# Side-chain swaps in a minibinder against a Pseudomonas regulator

The target is a helix-turn-helix transcriptional regulator from Pseudomonas, or possibly one domain of it.

Target sequence: MARLEQIAPAPHPRAPATGGLCPRRERMVKQLILANLGDSLEVAELARACALSRSHFSRAFKCSTGLSPQEWIRQQRIQRAKELIIHSALSLTQISQECGFCDQAHFCHIFSRSEGVNPMTWRNHQLRVIAA

Starting binder, 91 residues: MLSAEELAEVIRELARRYGLSPAQEYAFYLFVRGFRRRRARLRRRGRRPEEISEEEFREEFRSMFQGDGEFEVDDEEAIADLRRRFEELIA

Modelled complex:
Amino acid sequence: MARLEQIAPAPHPRAPATGGLCPRRERMVKQLILANLGDSLEVAELARACALSRSHFSRAFKCSTGLSPQEWIRQQRIQRAKELIIHSALSLTQISQECGFCDQAHFCHIFSRSEGVNPMTWRNHQLRVIAA
Amino acid sequence: MLSAEELAEVIRELARRYGLSPAQEYAFYLFVRGFRRRRARLRRRGRRPEEISEEEFREEFRSMFQGDGEFEVDDEEAIADLRRRFEELIA
């Protein structure tokens, strides 16, 4: 059997080579982001944890995940906010703080752009779905 | 209780003890810092922070300290020590 006949399972569409994060670094960075969602988290700090420059890290992260680090962080903050809205009695101010938004107004703006409705409307809709 | 400088020094000593690279040391620092800040926020709200289970710690240990290949740290004792020290640092 010739080696050229064994086509490896198709890698993801992007060439992973020197452009992407190795699986261990990708997992590590995601865990660091999740552990720090409620705080100011600098992309440069993540890059340092990978022994990469900021620009190199940002390109590699996007290559591996399809999102810039900032976009990925924002997505995780919104997902965490959704969990807190459903499963806790925290105020919107407290949820914004727990998820790392600079204030409630900023949180509501970003949430609305992401979900199409403000957080309280989103909550009421979800509670009707759960109760049905 | 520990200052940021004191925290960094404790983590540097752990990194020396377990042979962590500078990048791994910094990753562990960020991880500890994140948990400390979250626990401080929860305490200010009168909420009890959840403890990290041994299995959750082991998974994060793999992501921070073990390479992409197998890393045989034989070292149930080392993993247990690291978990204990992690809990002390985030207390």
């Amino acid at each position: 059997m010739a080696r050229l006949e064994q086509i490896a399972p198709a890698p993801h569409p992007r060439a992973p080579a020197t452009g992407g994060l190795c699986p261990r670094r990708e997992r590590m960075v995601k865990q660091l982001i999740l552990a720090n969602l409620g705080d100011s988290l600098e992309v440069a700090e993540l890059a340092r944890a990978c022994a990469l420059s900021r620009s190199h890290f940002s390109r590699a992260f996007k290559c591996s995940t399809g999102l810039s680090p900032q976009e990925w962080i924002r997505q995780q903050r919104i997902q965490r906010a959704k969990e807190l809205i459903i499963h806790s009695a925290l105020s919107l101010t407290q949820i914004s703080q727990e998820c790392g938004f600079c204030d409630q107004a900023h949180f509501c703006h970003i949430f609305s752009r992401s979900e199409g409705v403000n957080p309280m409307t989103w909550r009421n809709h979800q509670l009707r779905v759960i109760a049905a | 209780m520990l200052s940021a400088e004191e925290l960094a020094e404790v983590i540097r000593e752990l990194a020396r003890r377990y042979g962590l690279s500078p990048a791994q040391e910094y990753a562990f620092y960020l991880f500890v810092r994140g948990f400390r800040r979250r626990r401080a926020r929860l305490r200010r709200r009168g909420r009890r922070p959840e403890e990290i289970s041994e299995e959750e710690f082991r998974e994060e240990f793999r992501s921070m300290f073990q390479g992409d290949g197998e890393f045989e740290v034989d070292d149930e004792e080392a993993i247990a020590d690291l978990r204990r020290r992690f809990e002390e640092l985030i207390a």

The target's site is largely helical, with a nonpolar patch (Met28, Leu32, Ala35, Ala49) amid charged residues (Arg24, Arg27, Asp39, Glu45, Glu98). The binder meets it mainly through helices 2 and 3.

All structures and outcomes here are computed predictions, not laboratory measurements. Each mutant is made from and compared with the baseline, the best design so far. Swaps are always in the binder, and target residues are marked as such.

## Arg38His

Problem: Does Arg38His do anything to predicted binding?

Solution: Not really, it's neutral. In helix 2, Arg38 forms a salt bridge with target Glu98 but lies near the positive target Arg80. Histidine gives up both attraction and repulsion, which may cancel.

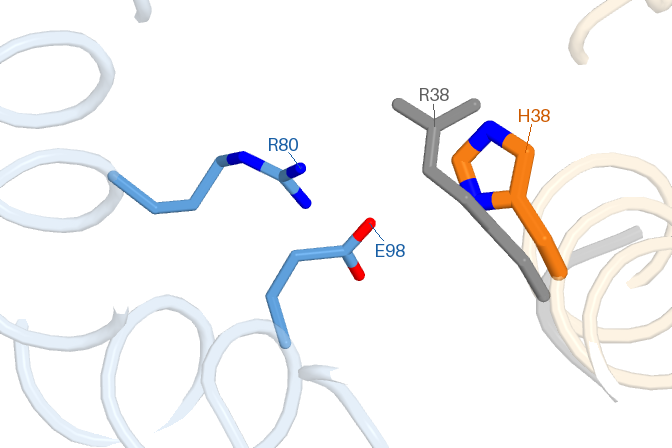
Arg38His beside target Arg80 and Glu98, with the old side chain gray, the new one orange and target residues blue. Only one of the repeated predictions is pictured each time, with dashes for its possible hydrogen bonds; only those that persist from model to model count as bonds in the text.

## Phe35Val

Problem: Does Phe35Val make the modelled binder bind better?

Solution: Yes, predicted binding goes up. Phe35, in helix 2, rests against target Ala35, which valine only grazes. Ser63 gains a hydrogen bond to target Gln31 while losing contact with target Arg27, so shedding bulk may let the binder settle differently. This mutant becomes the baseline.

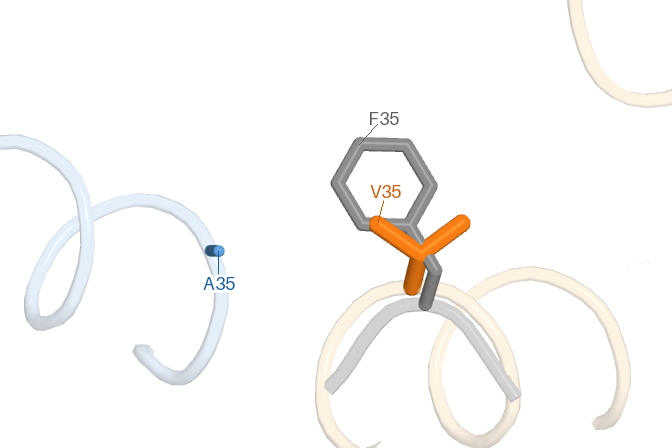
Phe35Val beside target Ala35.

## Phe71Glu

Problem: Report the expected binding outcome of Phe71Glu.

Solution: Likely comparable to the baseline. Neither side chain at this loop position makes lasting contact with the target, and the swap is not kept.

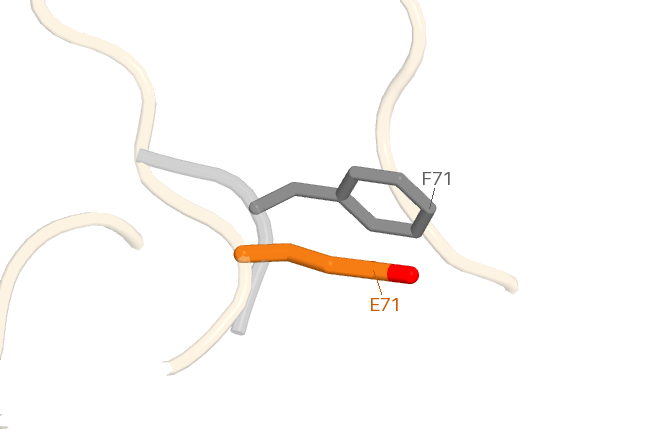
Phe71Glu, with no target residue near enough to draw.

## Ser63Thr

Problem: Tighter or looser predicted binding after Ser63Thr?

Solution: Neither, really. In helix 3, threonine preserves serine's contact with target Met28 and hydrogen bond to target Gln31. It adds packing against that glutamine and a backbone hydrogen bond with target Arg24, without evident benefit.

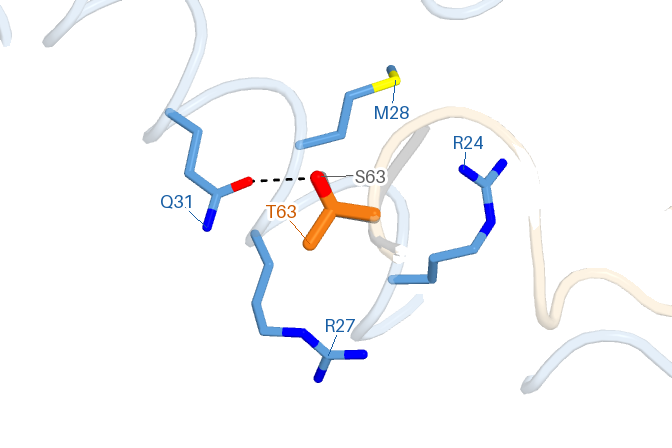
Ser63Thr among target Arg24, Arg27, Met28 and Gln31.

## Glu60Ile

Problem: Does Glu60Ile affect modelled binding at all?

Solution: Yes, it is predicted to strengthen it. Both residues lie against target Gln31 from helix 3, so the contacts alone don't explain the gain. A nonpolar side chain may be less costly to bury there than a charge. The swap joins the baseline.

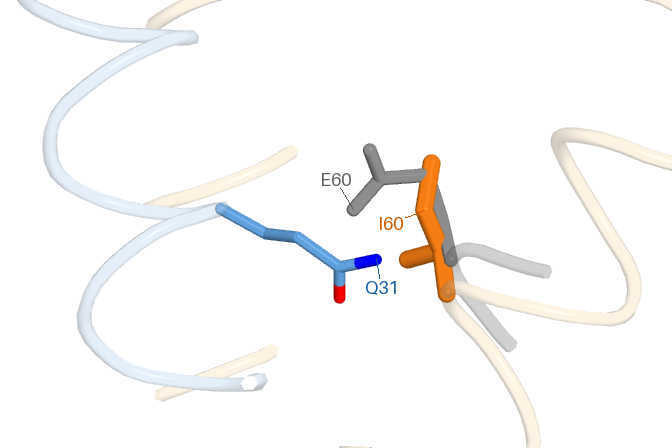
Glu60Ile beside target Gln31.

## Phe71Glu with Ile60 present

Problem: Does Phe71Glu improve predicted binding on this baseline?

Solution: No, it stays about the same. The loop residue remains out of contact, although Ala27 now meets target Met28. The baseline keeps Phe71.

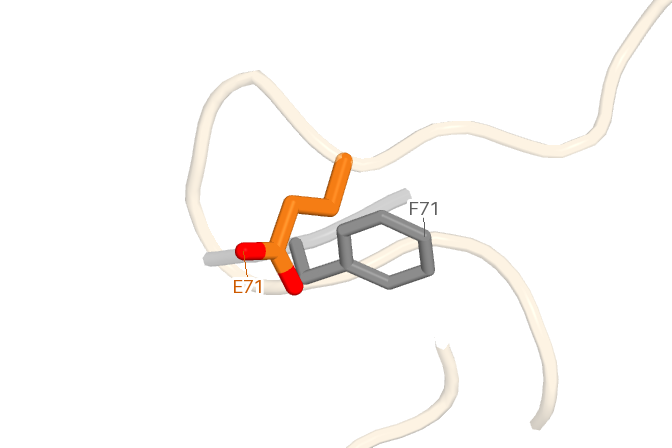
Phe71Glu, with the old binder overlaid on the new pose and no target residue close enough to show.

## Ala27Val

Problem: Report the expected binding outcome of Ala27Val.

Solution: Likely impaired relative to the baseline. From helix 2, alanine just brushes target Met28, Leu32 and Ala49, whereas valine presses against them. Ala23 loses contact with target Ala51, Ser63 with target Met28, and Tyr26 loses its hydrogen bond to target Glu45. The larger side chain plausibly wedges the surfaces apart, and alanine stays.

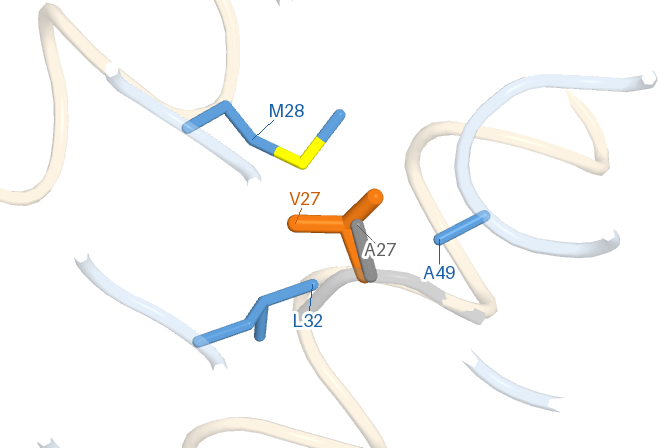
Ala27Val facing target Met28, Leu32 and Ala49.

## Tyr26Phe, Phe31Leu and Arg38Gln

Problem: Is binding predicted to be tighter or looser after Tyr26Phe, Phe31Leu and Arg38Gln?

Solution: Neither, really. Along helix 2, Phe26 keeps the ring's packing but cannot hydrogen-bond to target Glu45, and Leu31 has less contact with target Ala35. Gln38 trades arginine's charge interactions for hydrogen bonds to the backbone of target Leu34 and Ala35. Gains and losses may offset each other.

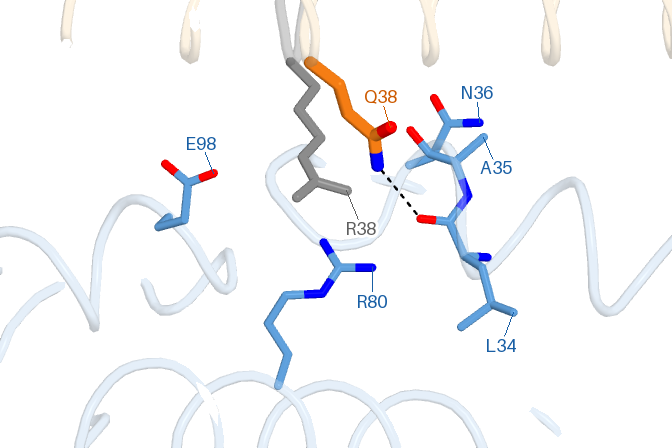
Arg38Gln with target Leu34, Ala35, Asn36, Arg80 and Glu98.

## Ala23Phe

Problem: Does Ala23Phe change predicted binding at all?

Solution: Not really. This helix 2 position touches target Ala51 either way. There seems to be room for a ring, but it finds no new partner.

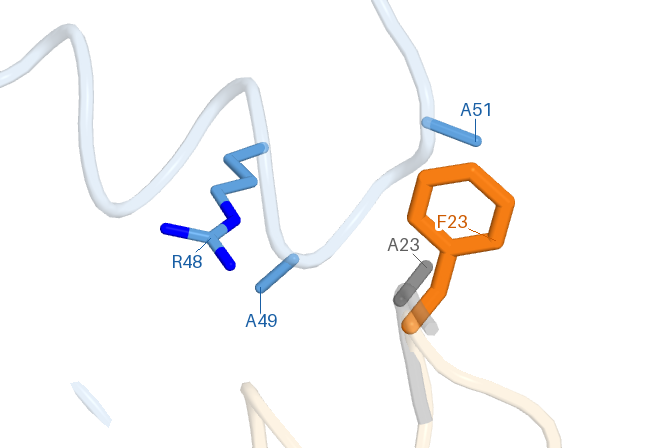
Ala23Phe near target Arg48, Ala49 and Ala51.

## Phe31Val

Problem: Is Phe31Val expected to make the binder bind better?

Solution: No, it is predicted to bind worse. Phenylalanine sits against target Ala35, while valine scarcely reaches target Leu32 and Ala35. Despite added contacts at Ala27 and Arg45, Ser63 loses its hold on target Arg24, Met28 and Gln31. Valine may be too short to keep helices 2 and 3 seated together. Phe31 stays.

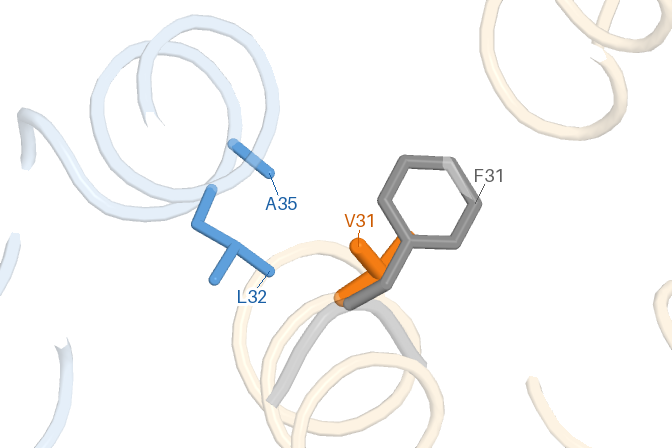
Phe31Val beside target Leu32 and Ala35.

## Leu7Arg, Phe71Glu and Leu82Val

Problem: Report the expected binding outcome of Leu7Arg, Phe71Glu and Leu82Val together.

Solution: Likely improved relative to the baseline. These positions, in helix 1, a loop and helix 4 respectively, make no persistent target contact before or after. Ala23 gains contact with target Ala49 and Ala27 with target Met28, suggesting an indirect effect, but the cause is unclear. Phe71Glu alone is neutral on earlier baselines, and no single swap can take the credit. All three are carried forward.

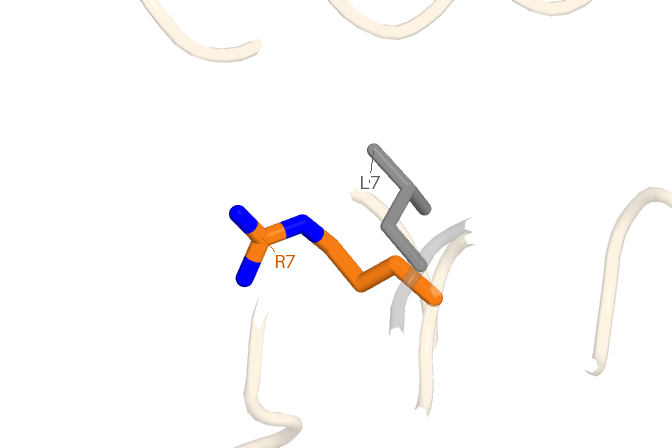
Leu7Arg, with the old binder overlaid on the new pose and no target residue within drawing range.

## Leu30Ser, Arg33Thr and Gln66Met

Problem: Tighter or looser modelled binding after Leu30Ser, Arg33Thr and Gln66Met?

Solution: Neither, really. In helix 2, Ser30 retains the backbone hydrogen bond to target Asn36 but loses leucine's packing with target Leu32 and Glu45, and Thr33 drops the salt bridge to that glutamate. Loop residue 66 skims target Arg24 either way. The contacts don't explain why these losses are tolerated.

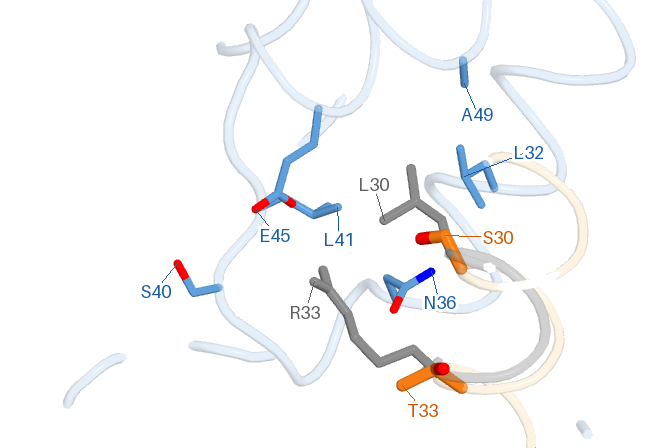
Leu30Ser and Arg33Thr near target residues including Leu32, Asn36 and Glu45.

## Glu59Gln, Phe61Tyr and Ser63Thr

Problem: Do Glu59Gln, Phe61Tyr and Ser63Thr do anything to predicted binding?

Solution: Not really, the set is neutral. In helix 3, Gln59 forfeits a salt bridge with target Arg27, while Thr63 adds packing against target Arg27 and Gln31, perhaps compensating. Position 61 remains off the interface.

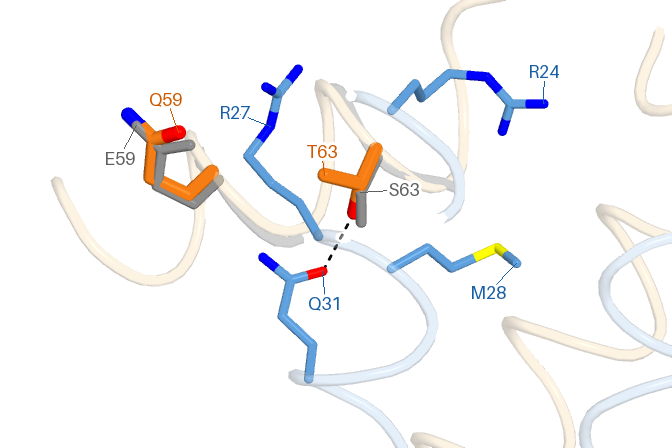
Ser63Thr and Glu59Gln with target Arg24, Arg27, Met28 and Gln31.

## Arg17Glu, Glu59Arg and Met64Phe

Problem: Do Arg17Glu, Glu59Arg and Met64Phe improve modelled binding?

Solution: No, it stays about the same. In helix 3, Phe64 keeps methionine's contacts with target Met28 and Leu32 and reaches target Gln31, which Ile60 lets go. Arg59 loses the salt bridge to target Arg27, and position 17, in helix 1, has no target partner. Packing seems mostly redistributed.

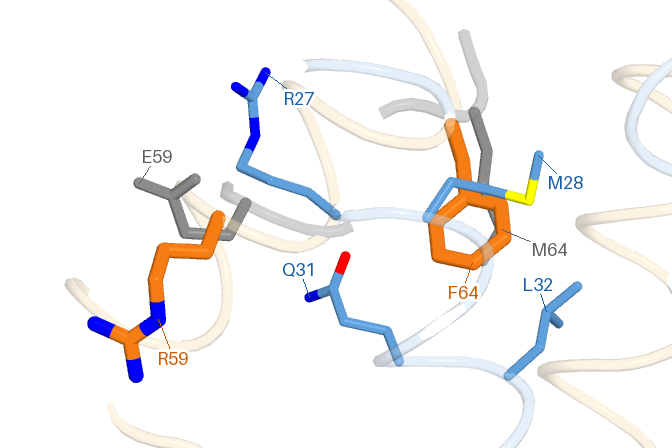
Met64Phe and Glu59Arg with target Arg27, Met28, Gln31 and Leu32.

## Tyr26Phe

Problem: Report the expected binding outcome of Tyr26Phe alone.

Solution: Likely comparable to the baseline. The hydrogen bond to target Glu45 disappears with the hydroxyl, but the ring still lies across target Glu45, Arg48 and Ala49. That bond apparently adds little.

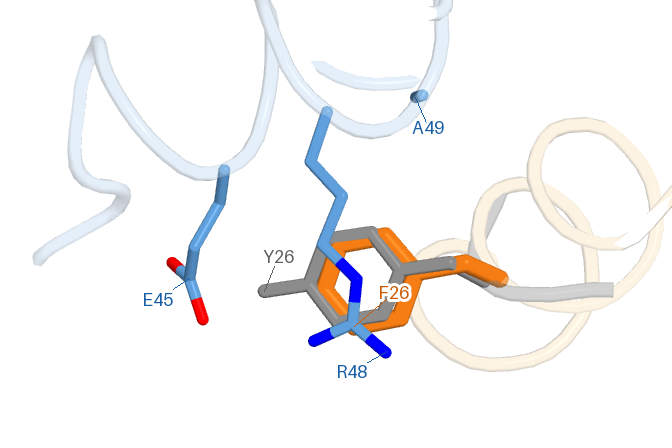
Tyr26Phe against target Glu45, Arg48 and Ala49.

## Arg41Lys

Problem: Tighter or looser predicted binding after Arg41Lys?

Solution: Neither, really. In helix 2, lysine keeps the salt bridge to target Asp39, loses the one to target Glu98 and hydrogen-bonds to the backbone of target Gly38. The binder's Arg47 now pairs with target Glu98, possibly filling in.

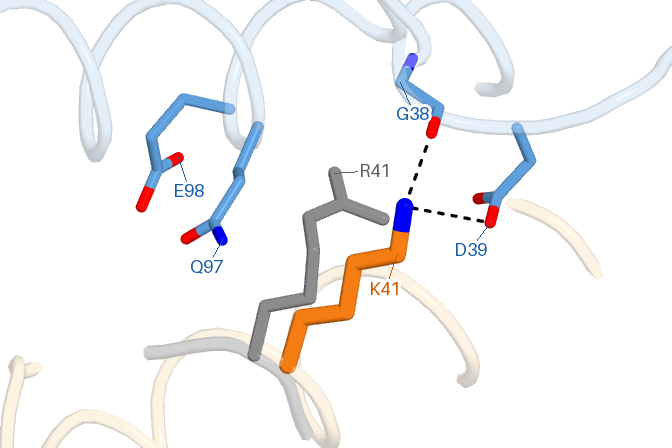
Arg41Lys near target Gly38, Asp39, Gln97 and Glu98.

## Phe31Trp

Problem: Does Phe31Trp have any effect on predicted binding?

Solution: Not really, it's neutral. Tryptophan replaces firm contact with target Ala35 by light contact with target Gln31, Leu32 and Ala35. Unlike valine, it leaves Ser63's interactions intact, consistent with a need for bulk here.

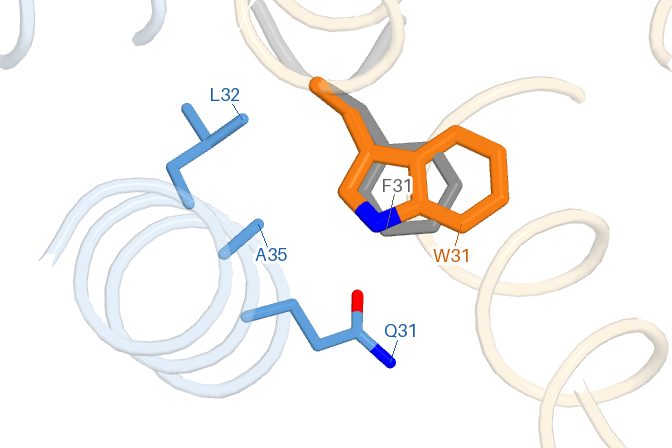
Phe31Trp beside target Gln31, Leu32 and Ala35.

## Tyr26Phe, Arg47Glu and Met64Phe

Problem: Are Tyr26Phe, Arg47Glu and Met64Phe expected to improve binding?

Solution: No, predicted binding stays about the same. Phe26 again lacks the hydrogen bond to target Glu45, and Phe64 again gains target Gln31 as Ile60 loses it. Loop residue 47 only brushes target Leu90 with either charge, which may explain why reversal is tolerated.

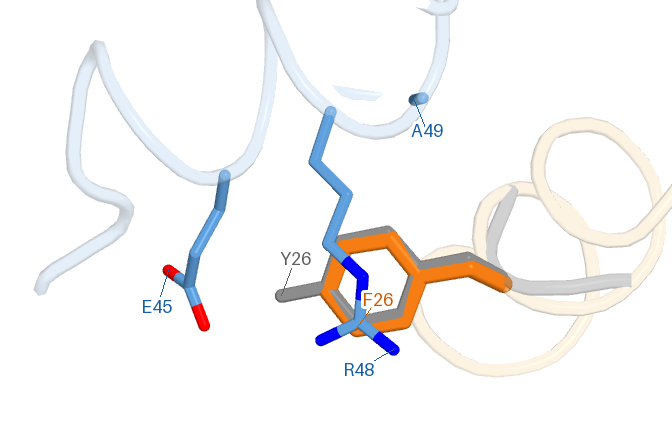
Tyr26Phe with target Glu45, Arg48 and Ala49.

## The best design

The best design is the mutant that adds Leu7Arg, Phe71Glu and Leu82Val to Phe35Val and Glu60Ile. It is predicted to bind far better than the start, with a confidently modelled interface.

Final sequence: MLSAEERAEVIRELARRYGLSPAQEYAFYLFVRGVRRRRARLRRRGRRPEEISEEEFREIFRSMFQGDGEEEVDDEEAIADVRRRFEELIA

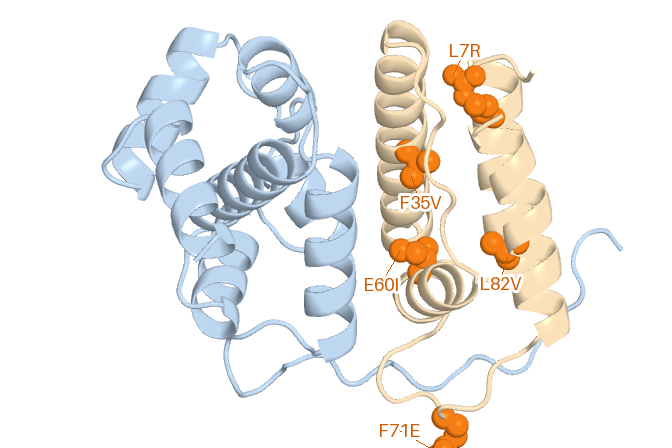
The final complex, with the target pale blue, the binder pale orange and side chains that differ from the start as orange spheres.

## What this target wants from a binder

The predictions favor a close fit over the target's nonpolar patch. On helix 2, that means a small alanine at 27, a sizeable hydrophobic residue at 31, and valine over phenylalanine at 35. Either tyrosine or phenylalanine serves at 26. On helix 3, they favor isoleucine over glutamate at 60 and accept serine or threonine at 63, both positions facing target Gln31. Methionine at 64, or phenylalanine in combined swaps, covers target Met28 and Leu32.

Around the patch, binder Arg33, Arg41 and Arg45 pair with the target's acidic residues, while binder Glu59 and Asp68 pair with target Arg27 and Arg24. Several mutants lose a salt bridge at no predicted cost, so these pairings look more forgiving than the central fit. Positions outside the interface can matter too, at least in combination.

The swaps to avoid, by these predictions, are those that crowd position 27 or shrink position 31 as far as valine: each adds contacts in one place while breaking hydrogen bonds in another.